Shaping an antibody against a phage tail terminator protein

An isoleucine on one strand of the target meets both chains of our starting antibody, which pack against its side chain and hydrogen bond to its backbone. The target is a phage tail terminator family protein from Allisonella, possibly a single domain of it, and the binder is an antibody Fv. Every structure and binding outcome here is computed from modelled interfaces, and none is measured.

Target sequence: MINTILQGVVDALYSLYGGAIPIYTSQQKQGFEAPCFFVEFIDSQLIPELKGHYVRNLSFQISYITTFDEGDSVDYKDLYAQLAPLELGLETLKLRTGDIIRGEDISSTIDEALHIHITYPDRFYIPPTKGAFMETLKQSQHVKED

Starting design: VH: EVQLQESGPSLVKPSQTLSLTCSVTGDSVTANRWSWIRKFPGNKLEYMGYIDYDGSIYYHPSLKSRISITRDTSKNQYYLQLNSVTTEDTATYYCASSIGFVWGAGTTVTVSS VL: DIVLTQSPATLSVTPGDSVSLSCRASQSISNYLHWYQQKSHESPRLLIKYASIRASGIPSRFSGSGSGTDFTLSINSVETEDFGMYFCQQSFSDPYTFGGGTKLEIK

Folding the sequences together gives this model.
């Protein structure tokens, strides 16, 4: 699922900008040319909800690096211009599986780059087994067990 | 909530192999990046390496010739192996989720004759 | 390797004071800077990720700022439970590295 969402983010960026802006997914942040996107998987958190129902919260950071013209000047006008299109364009992903997912906990910051931290939930069901429930009860009843 | 617990020997002789286990509960070892980090005497931290969700591996360059990080998905564990240890490998060893987002309790390993 | 220089090495304060801890990188690391707290006999705890994002469950008196090479962890109105070691870490480039730490101690 991580690679599926990663590809969904890449596909969404390509749709927004038509391939005009390079997209990097490498853990190494050297040797890239601006302007560009950097798309990174950050963390996975599994949360049980109801019996057998789970949500996996998959967090990503998308960074937009603008061109540095006139020496060391950051084009903040460009960074601010991309904020709303990127937030809206990344909020809902159409995955290559055909599934549609909606991002949550969207947090955007602008420093020398535009950073969007976004979480995509992956909800699934694993049928509870009657044996697993009975094993839990057996463990709680065995006082002599080390 | 994910929890991590290190286990392994507390004493290893020089030139031997240090082997540690991280037991992961509350999440799958295939669902995140999992790291090994050590803290030397004197509060110096070193990022040793990781195994990623897809099995991709990273090692700190200074350790690359003698470190191995592996996992066992059936046991929901991942492992550190450090060959040819010296007294400079004496440290508290931690497993951690991602790049250090949740840390295990840590295990102190002394390398001594 | 990217060197992270933390200053000061020790910071002595009275509870209720507001403090700032510095982390300086030897090259730009964008926002790939994380802050950890380690109290005596405990494991490190993530405080701030990506320079400014507070980790879950971290009190609002902790905040992070900075980008590029200069980063600051701010503690507004230090509490007695805040004394301990503070480390910064970069995840911009392999190998990932830590700073040498700042000890926050009672004056």
């Amino acid at each position: 699922m991580i690679n599926t969402i990663l590809q969904g983010v890449v596909d969404a960026l390509y749709s927004l900008y038509g391939g005009a802006i390079p997209i990097y997914t490498s853990q190494q942040k050297q040797g890239f040319e601006a302007p560009c996107f950097f798309v990174e998987f950050i963390d996975s958190q599994l949360i049980p909800e109801l019996k057998g129902h789970y949500v996996r919260n998959l967090s990503f950071q998308i960074s937009y690096i603008t061109t540095f013209d006139e020496g060391d000047s950051v084009d903040y006008k460009d960074l601010y211009a991309q904020l709303a299109p990127l937030e809206l364009g990344l909020e809902t992903l159409k995955l290559r599986t055909g599934d549609i997912i909606r991002g949550e906990d969207i947090s955007s910051t602008i420093d020398e780059a535009l950073h969007i931290h976004i979480t995509y939930p992956d909800r699934f069901y694993i049928p509870p087994t009657k044996g697993a429930f009975m094993e839990t009860l057996k463990q709680s009843q065995h006082v002599k067990e080390d | 909530e994910v929890q991590l617990q290190e286990s392994g020997p507390s004493l290893v002789k020089p030139s031997q192999t240090l082997s540690l286990t991280c037991s992961v509960t509350g999440d799958s070892v295939t669902a995140n990046r999992w790291s090994w980090i050590r803290k030397f005497p004197g509060n110096k931290l070193e990022y040793m390496g990781y195994i990623d969700y897809d099995g991709s591996i990273y090692y700190h360059p200074s350790l690359k010739s003698r470190i191995s990080i592996t996992r066992d998905t059936s046991k929901n564990q991942y492992y550190l192996q450090l060959n040819s240890v010296t007294t400079e490998d004496t440290a508290t060893y931690y497993c951690a989720s991602s790049i250090g987002f949740v840390w295990g309790a840590g295990t102190t390993v002394t390398v001594s004759s | 390797d990217i060197v992270l220089t933390q200053s000061p090495a020790t910071l002595s304060v009275t509870p209720g004071d507001s403090v700032s801890l510095s982390c300086r990188a030897s090259q730009s690391i964008s926002n790939y800077l994380h802050w950890y707290q380690q109290k005596s006999h405990e494991s490190p705890r993530l405080l701030i990720k990506y320079a400014s994002i507070r980790a879950s469950g971290i009190p609002s008196r902790f905040s992070g700022s900075g980008s590029g090479t200069d980063f600051t962890l701010s503690i507004n109105s230090v509490e007695t439970e805040d004394f301990g070691m503070y480390f910064c870490q970069q995840s911009f480039s392999d190998p990932y590295t830590f700073g040498g730490g700042t000890k926050l101690e009672i004056k």

H: marks the heavy chain and L: the light chain, each numbered sequentially. Residues without a prefix, such as that isoleucine, I42, belong to the target. Each trial mutates the incumbent, the best design so far.

Trial 1 combines H:A31->S, L:S30->V and L:F92->I. In CDR-H1, the backbone of H:A31 hydrogen bonds to S44. L:S30 in CDR-L1 grazes H115, and L:F92 in CDR-L3 rests against K29. How should this variant rank against the incumbent?

Prediction: far below it. No reliable binding arrangement emerges. Isoleucine may be a poor substitute for a flat ring beside the lysine, but any of these mutations could be responsible.

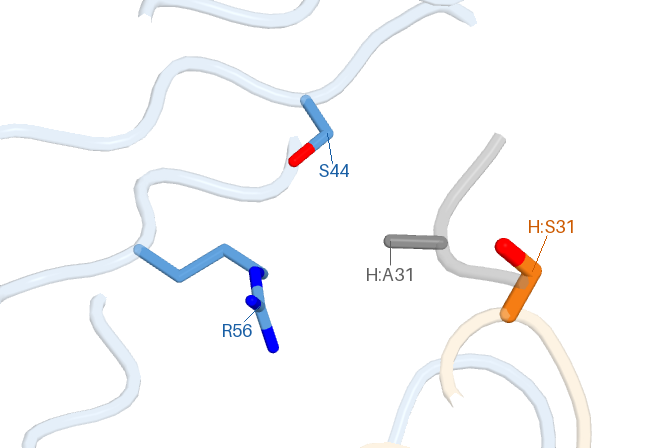
H:A31->S near S44 and R56, with the old side chain gray, the new one orange and target residues blue. Only one of the repeated predictions is pictured each time, with dashes for its possible hydrogen bonds; the description keeps to bonds found in a majority of the models.

Trial 2 makes L:Y32->K, L:F92->N and L:D94->A. L:Y32 in CDR-L1 lies against K29 and E40 and hydrogen bonds to the latter. L:F92 also touches K29, while L:D94 in CDR-L3 contacts and hydrogen bonds to Q28. Is this variant worse at binding?

Prediction: yes, much worse. The model cannot place it with confidence. Removing both rings from K29 and putting a positive charge nearby is plausibly costly, though the effects cannot be separated.

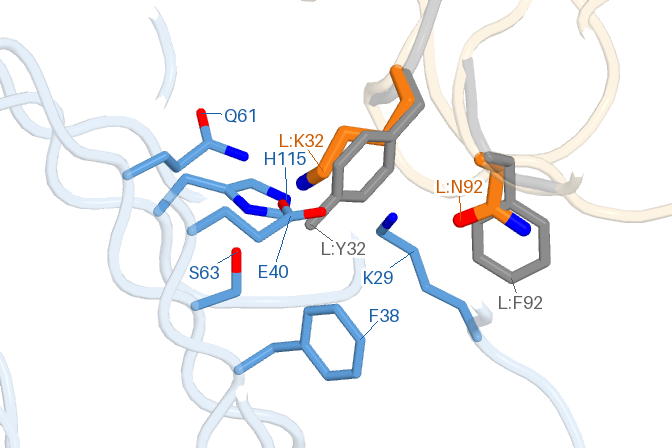
L:Y32->K and L:F92->N laid onto the earlier pose, near K29, E40 and H115.

Trial 3 brings H:Y53->I, L:N31->S and L:Y32->F. H:Y53 in CDR-H2 covers I2, N3 and F41 and hydrogen bonds to N3. L:N31 in CDR-L1 bonds to Q61 and touches H115, next to the bond from L:Y32 to E40. Should we consider this a downgrade?

Prediction: yes, a large one. No dependable complex forms in the model. Each mutation removes or shortens a hydrogen-bonding side chain, so the losses may add up.

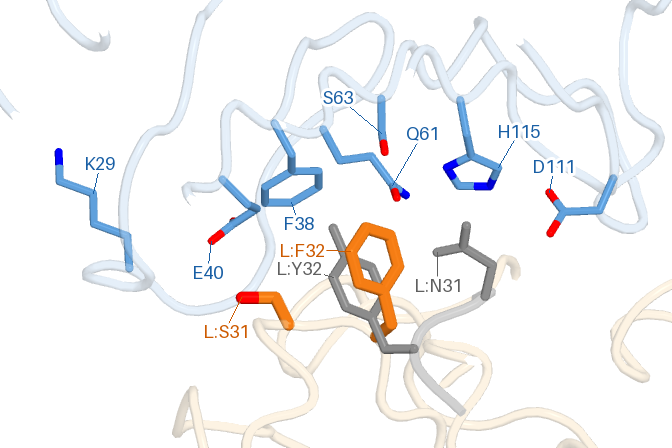
L:Y32->F and L:N31->S near K29, E40, Q61 and H115.

Trial 4 takes L:Y32->F alone, removing just the hydroxyl from the ring that contacts K29 and bonds to E40. What binding outcome do we expect?

Prediction: likely impaired. The antibody adopts a different pose, with the phenylalanine against F38, S63, I65 and H115. The hydroxyl apparently helps hold the ring in place, and without it the ring settles into more hydrophobic surroundings.

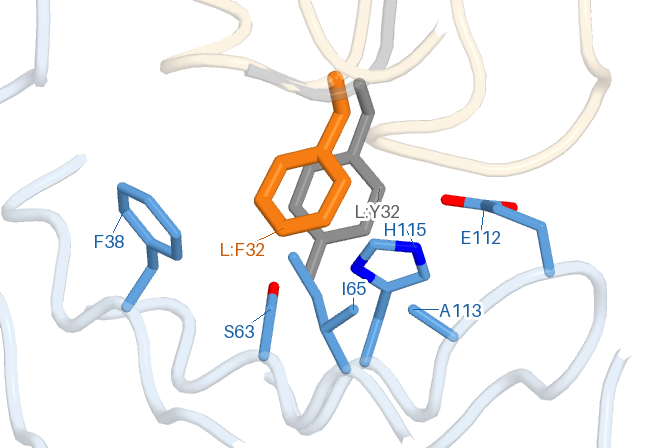
L:Y32->F near F38, S63, I65 and H115, with the old binder laid onto the new pose.

Trial 5 is L:K49->E, a charge reversal at a framework position that only brushes H117. Where does it rank against the incumbent?

Prediction: far below. The variant finds no convincing placement, which such a faint contact does not explain. One possibility is that an acid is unwelcome near a target strand already carrying E40 and D43.

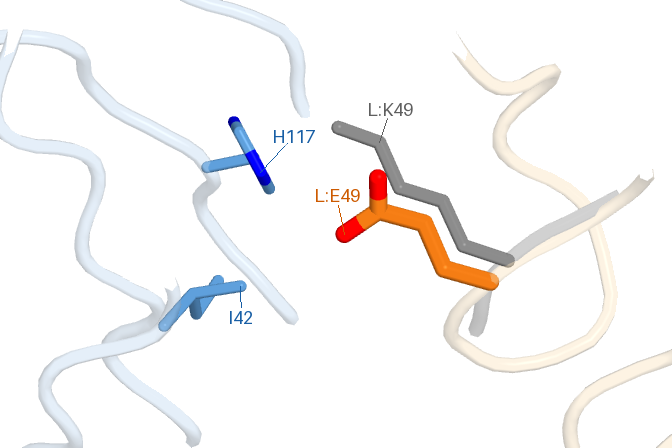
L:K49->E near I42 and H117.

Trial 6 joins H:R33->H, H:Y53->D and L:S30->L. H:R33 in CDR-H1 touches and hydrogen bonds to Q27, H:Y53 spans I2, N3 and F41, and L:S30 just reaches H115. Does this variant bind worse than the incumbent?

Prediction: no, it binds better, and becomes the incumbent. H:H33 now lies against F41, H:D53 touches I2 and hydrogen bonds to its backbone, and L:L30 nestles against E112, A113 and H115. Nearby, H:D54 gains a bond to N3 and L:S28 one to E112. L:Y32 switches its bond from E40 to S63, and L:D94 loses one to Q28.

Aspartate often suits the exposed backbone amides at the start of a helix, histidine may take over covering F41, and leucine buries surface that serine hardly reaches. These are inferences, and the credit belongs to the set.

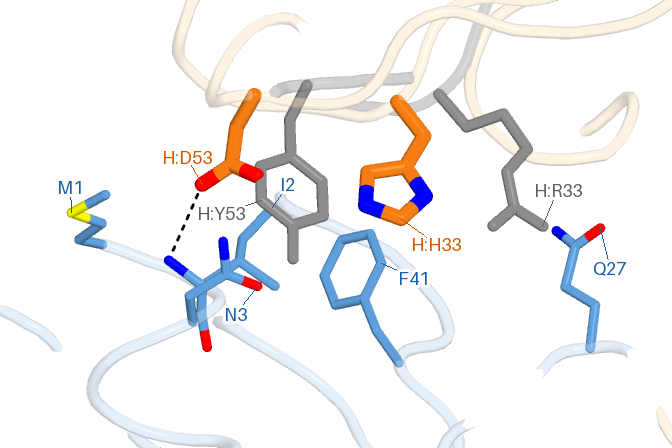
H:Y53->D and H:R33->H near I2, N3, Q27 and F41.

Trial 7 adds H:S28->G, H:Y58->L and L:Y96->P to the new incumbent. Neither H:S28 in CDR-H1 nor H:Y58 in CDR-H2 touches the target consistently, whereas L:Y96 in CDR-L3 contacts and hydrogen bonds to Q27. Is this a downgrade?

Prediction: yes. None of the new residues keeps a stable contact, and the bonds from L:S28 to E112 and from the L:F92 backbone to K29 disappear. Proline cannot replace the tyrosine hydroxyl and may reshape the loop, although the heavy chain mutations could contribute.

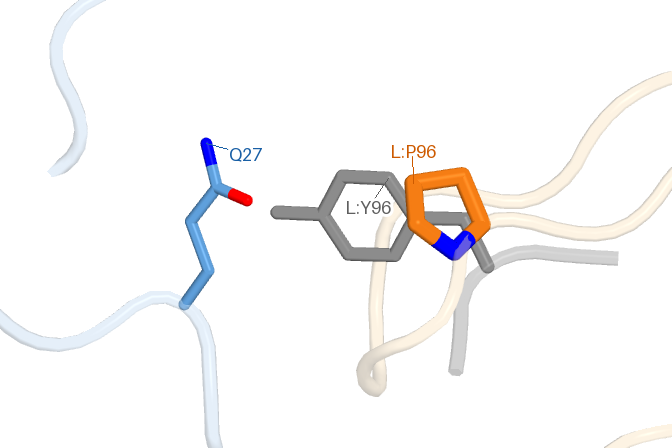
L:Y96->P near Q27.

Trial 8 combines H:H33->K, H:S98->V and L:N31->D. H:H33 rests on F41, H:S98 in CDR-H3 hydrogen bonds to the I42 backbone, and L:N31 bonds to Q61 while touching H115. What should happen to binding?

Prediction: likely severely impaired. The model settles on no trustworthy complex. Lysine lacks a ring, valine lacks a hydroxyl, and aspartate turns a hydrogen bond donor into a charged acceptor. Any of these might matter.

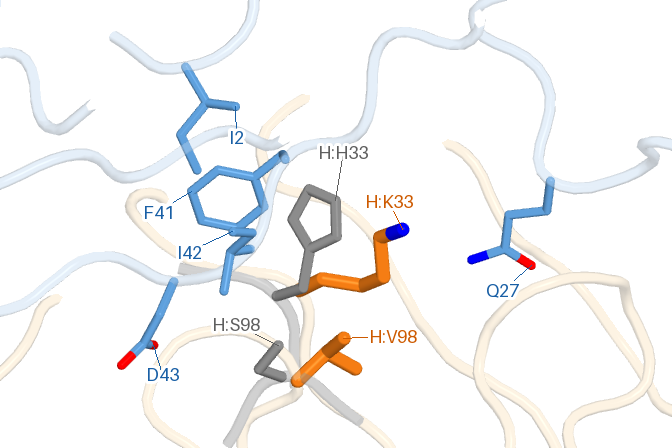
H:H33->K and H:S98->V laid onto the earlier pose, near F41, I42 and D43.

Trial 9 is L:I53->T, placing a smaller, polar side chain in CDR-L2 where isoleucine leans on H117. How does it rank?

Prediction: about level with the incumbent, which stays. Threonine loses steady contact with H117, and the bond from L:S93 to Q30 also goes. Both contacts therefore seem to contribute little.

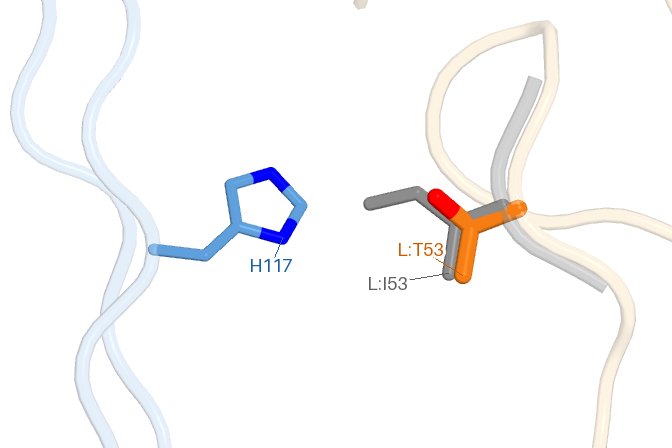
L:I53->T near H117.

Trial 10 makes H:A31->S, H:H33->R and L:Y32->F. The H:A31 backbone bonds to S44, H:H33 touches F41, and L:Y32 lies against K29 and E40 while bonding to S63. Is this variant a worse binder?

Prediction: yes, by a wide margin. Its placement is unresolved. Losing the L:Y32 hydroxyl is a reasonable suspect after trial 4, but the returning arginine may also fit its altered surroundings poorly, and the serine is never tested alone.

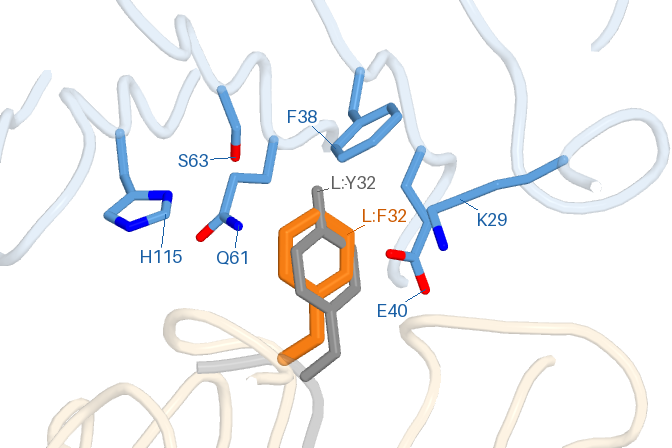
L:Y32->F near K29, E40 and S63.

Trial 11 brings L:Y50->R, L:S93->P and L:Y96->F. L:Y50 in CDR-L2 bonds to E40 and covers I42, Q61 and H117. In CDR-L3, L:S93 touches and bonds to Q30, as L:Y96 does to Q27. Should we call this a downgrade?

Prediction: yes. Arginine still touches I42 and H117 but bonds to Q61 and H117 instead of E40. Proline keeps only packing against Q30, and phenylalanine lets go of Q27. The pose shifts, so that H:D52 bonds to N3 and L:Y32 reaches F38 and Q61, while H:N32 loses its bonds to D43 and the S44 backbone, and H:S98 its bond to I42. The new contacts apparently fail to repay that loosened hold on the strand.

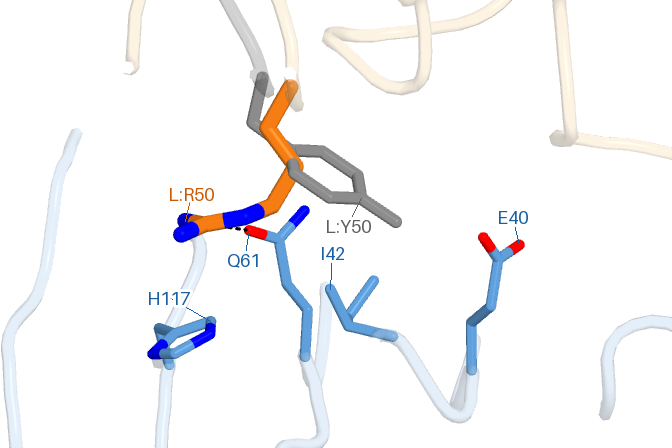
L:Y50->R near E40, I42, Q61 and H117.

Trial 12 is L:K49->H, at a framework lysine that has no persistent target contact in the incumbent. What outcome do we expect?

Prediction: likely improved, and this variant becomes the incumbent. Histidine only grazes I42 and H117, too little to explain the gain with certainty. A compact, mostly neutral ring may suit this edge better than lysine or glutamate. Together with trial 5, this suggests that a position can matter while scarcely touching the target.

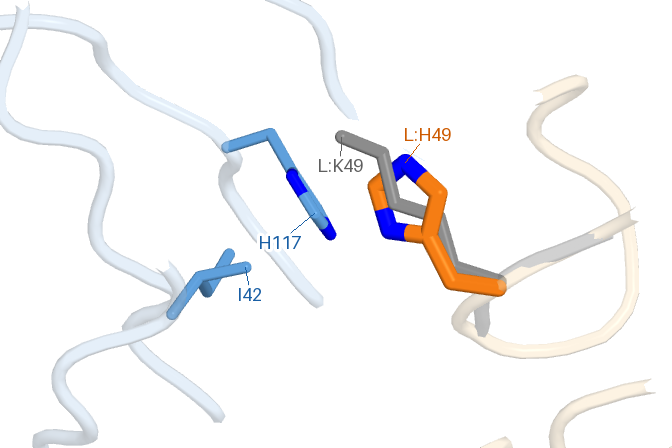
L:K49->H near I42 and H117.

Trial 13 combines H:G26->T, L:Y50->G and L:I53->F. H:G26 in CDR-H1 skims L46, L:Y50 bonds to E40 and covers I42 and Q61, and L:I53 touches H117. Where should this variant rank?

Prediction: below the incumbent. Threonine still skims L46 and phenylalanine still touches H117, but glycine keeps none of the tyrosine's contacts. That gap is the likeliest cause, consistent with trial 11, though neither trial isolates L:Y50.

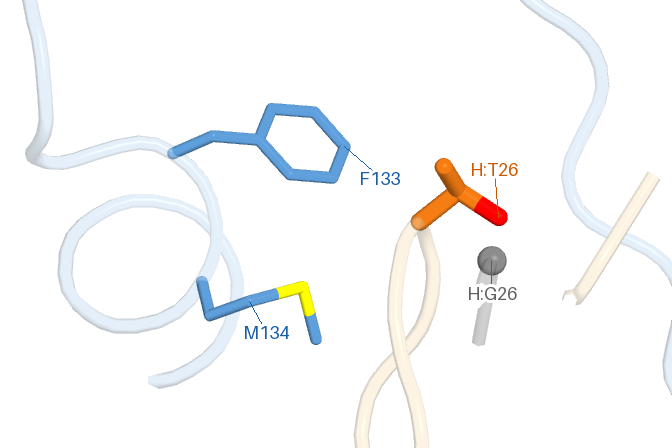
H:G26->T, shown with F133 and M134.

Trial 14 is L:D94->N, which removes the charge from a CDR-L3 residue whose backbone bonds to Q28. Is the variant worse at binding?

Prediction: no, it is roughly equivalent, and the incumbent stays. Asparagine makes only glancing contact with Q27 and Q28, so neither the charge nor that bond appears important.

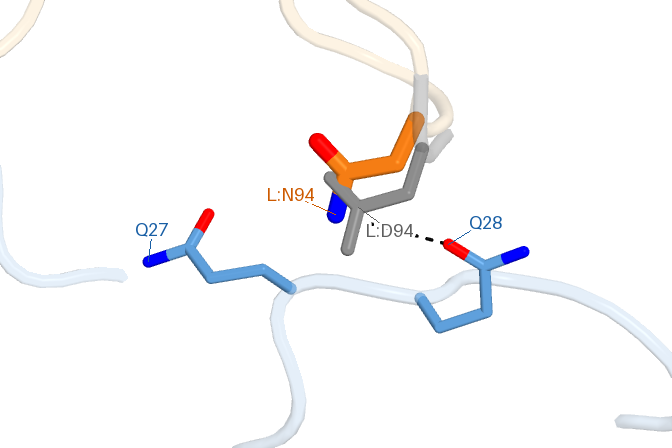
L:D94->N near Q27 and Q28.

The overall best is the trial 12 design, carrying H:R33->H, H:Y53->D, L:S30->L and L:K49->H. It is predicted to bind far better than the start, with moderate confidence in the modelled interface.

Final design: VH: EVQLQESGPSLVKPSQTLSLTCSVTGDSVTANHWSWIRKFPGNKLEYMGYIDDDGSIYYHPSLKSRISITRDTSKNQYYLQLNSVTTEDTATYYCASSIGFVWGAGTTVTVSS VL: DIVLTQSPATLSVTPGDSVSLSCRASQSILNYLHWYQQKSHESPRLLIHYASIRASGIPSRFSGSGSGTDFTLSINSVETEDFGMYFCQQSFSDPYTFGGGTKLEIK

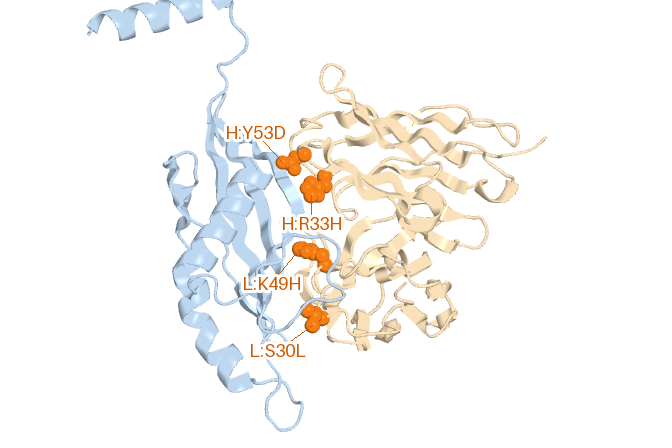
The whole final complex, with the target pale blue, the binder pale orange and side chains that differ from the start as orange spheres.

What does this target want? The predictions favor a firm hold along its strand, with H:S98 bonding to the I42 backbone, H:F101 covering I42 and D43, and H:A31 and H:N32 bonding around D43 and S44. H:D27 adds a salt bridge to R56, although it is never varied. Beside this strand they favor tyrosines that both pack and hydrogen bond, L:Y32 reaching S63 and L:Y50 reaching E40, with the L:N31 amide at Q61 and the L:F92 ring at K29.

They also favor, as a set, histidine at H:33 against F41, aspartate at H:53 by the helix start, and leucine at L:30 against F38, E112, A113 and H115. Histidine is favored at L:49 in its own right, while L:53 tolerates threonine and L:94 asparagine. The predictions argue most clearly against glutamate at L:49 and losing the L:Y32 hydroxyl and, on evidence from combined mutations only, against replacing L:Y50 or L:Y96.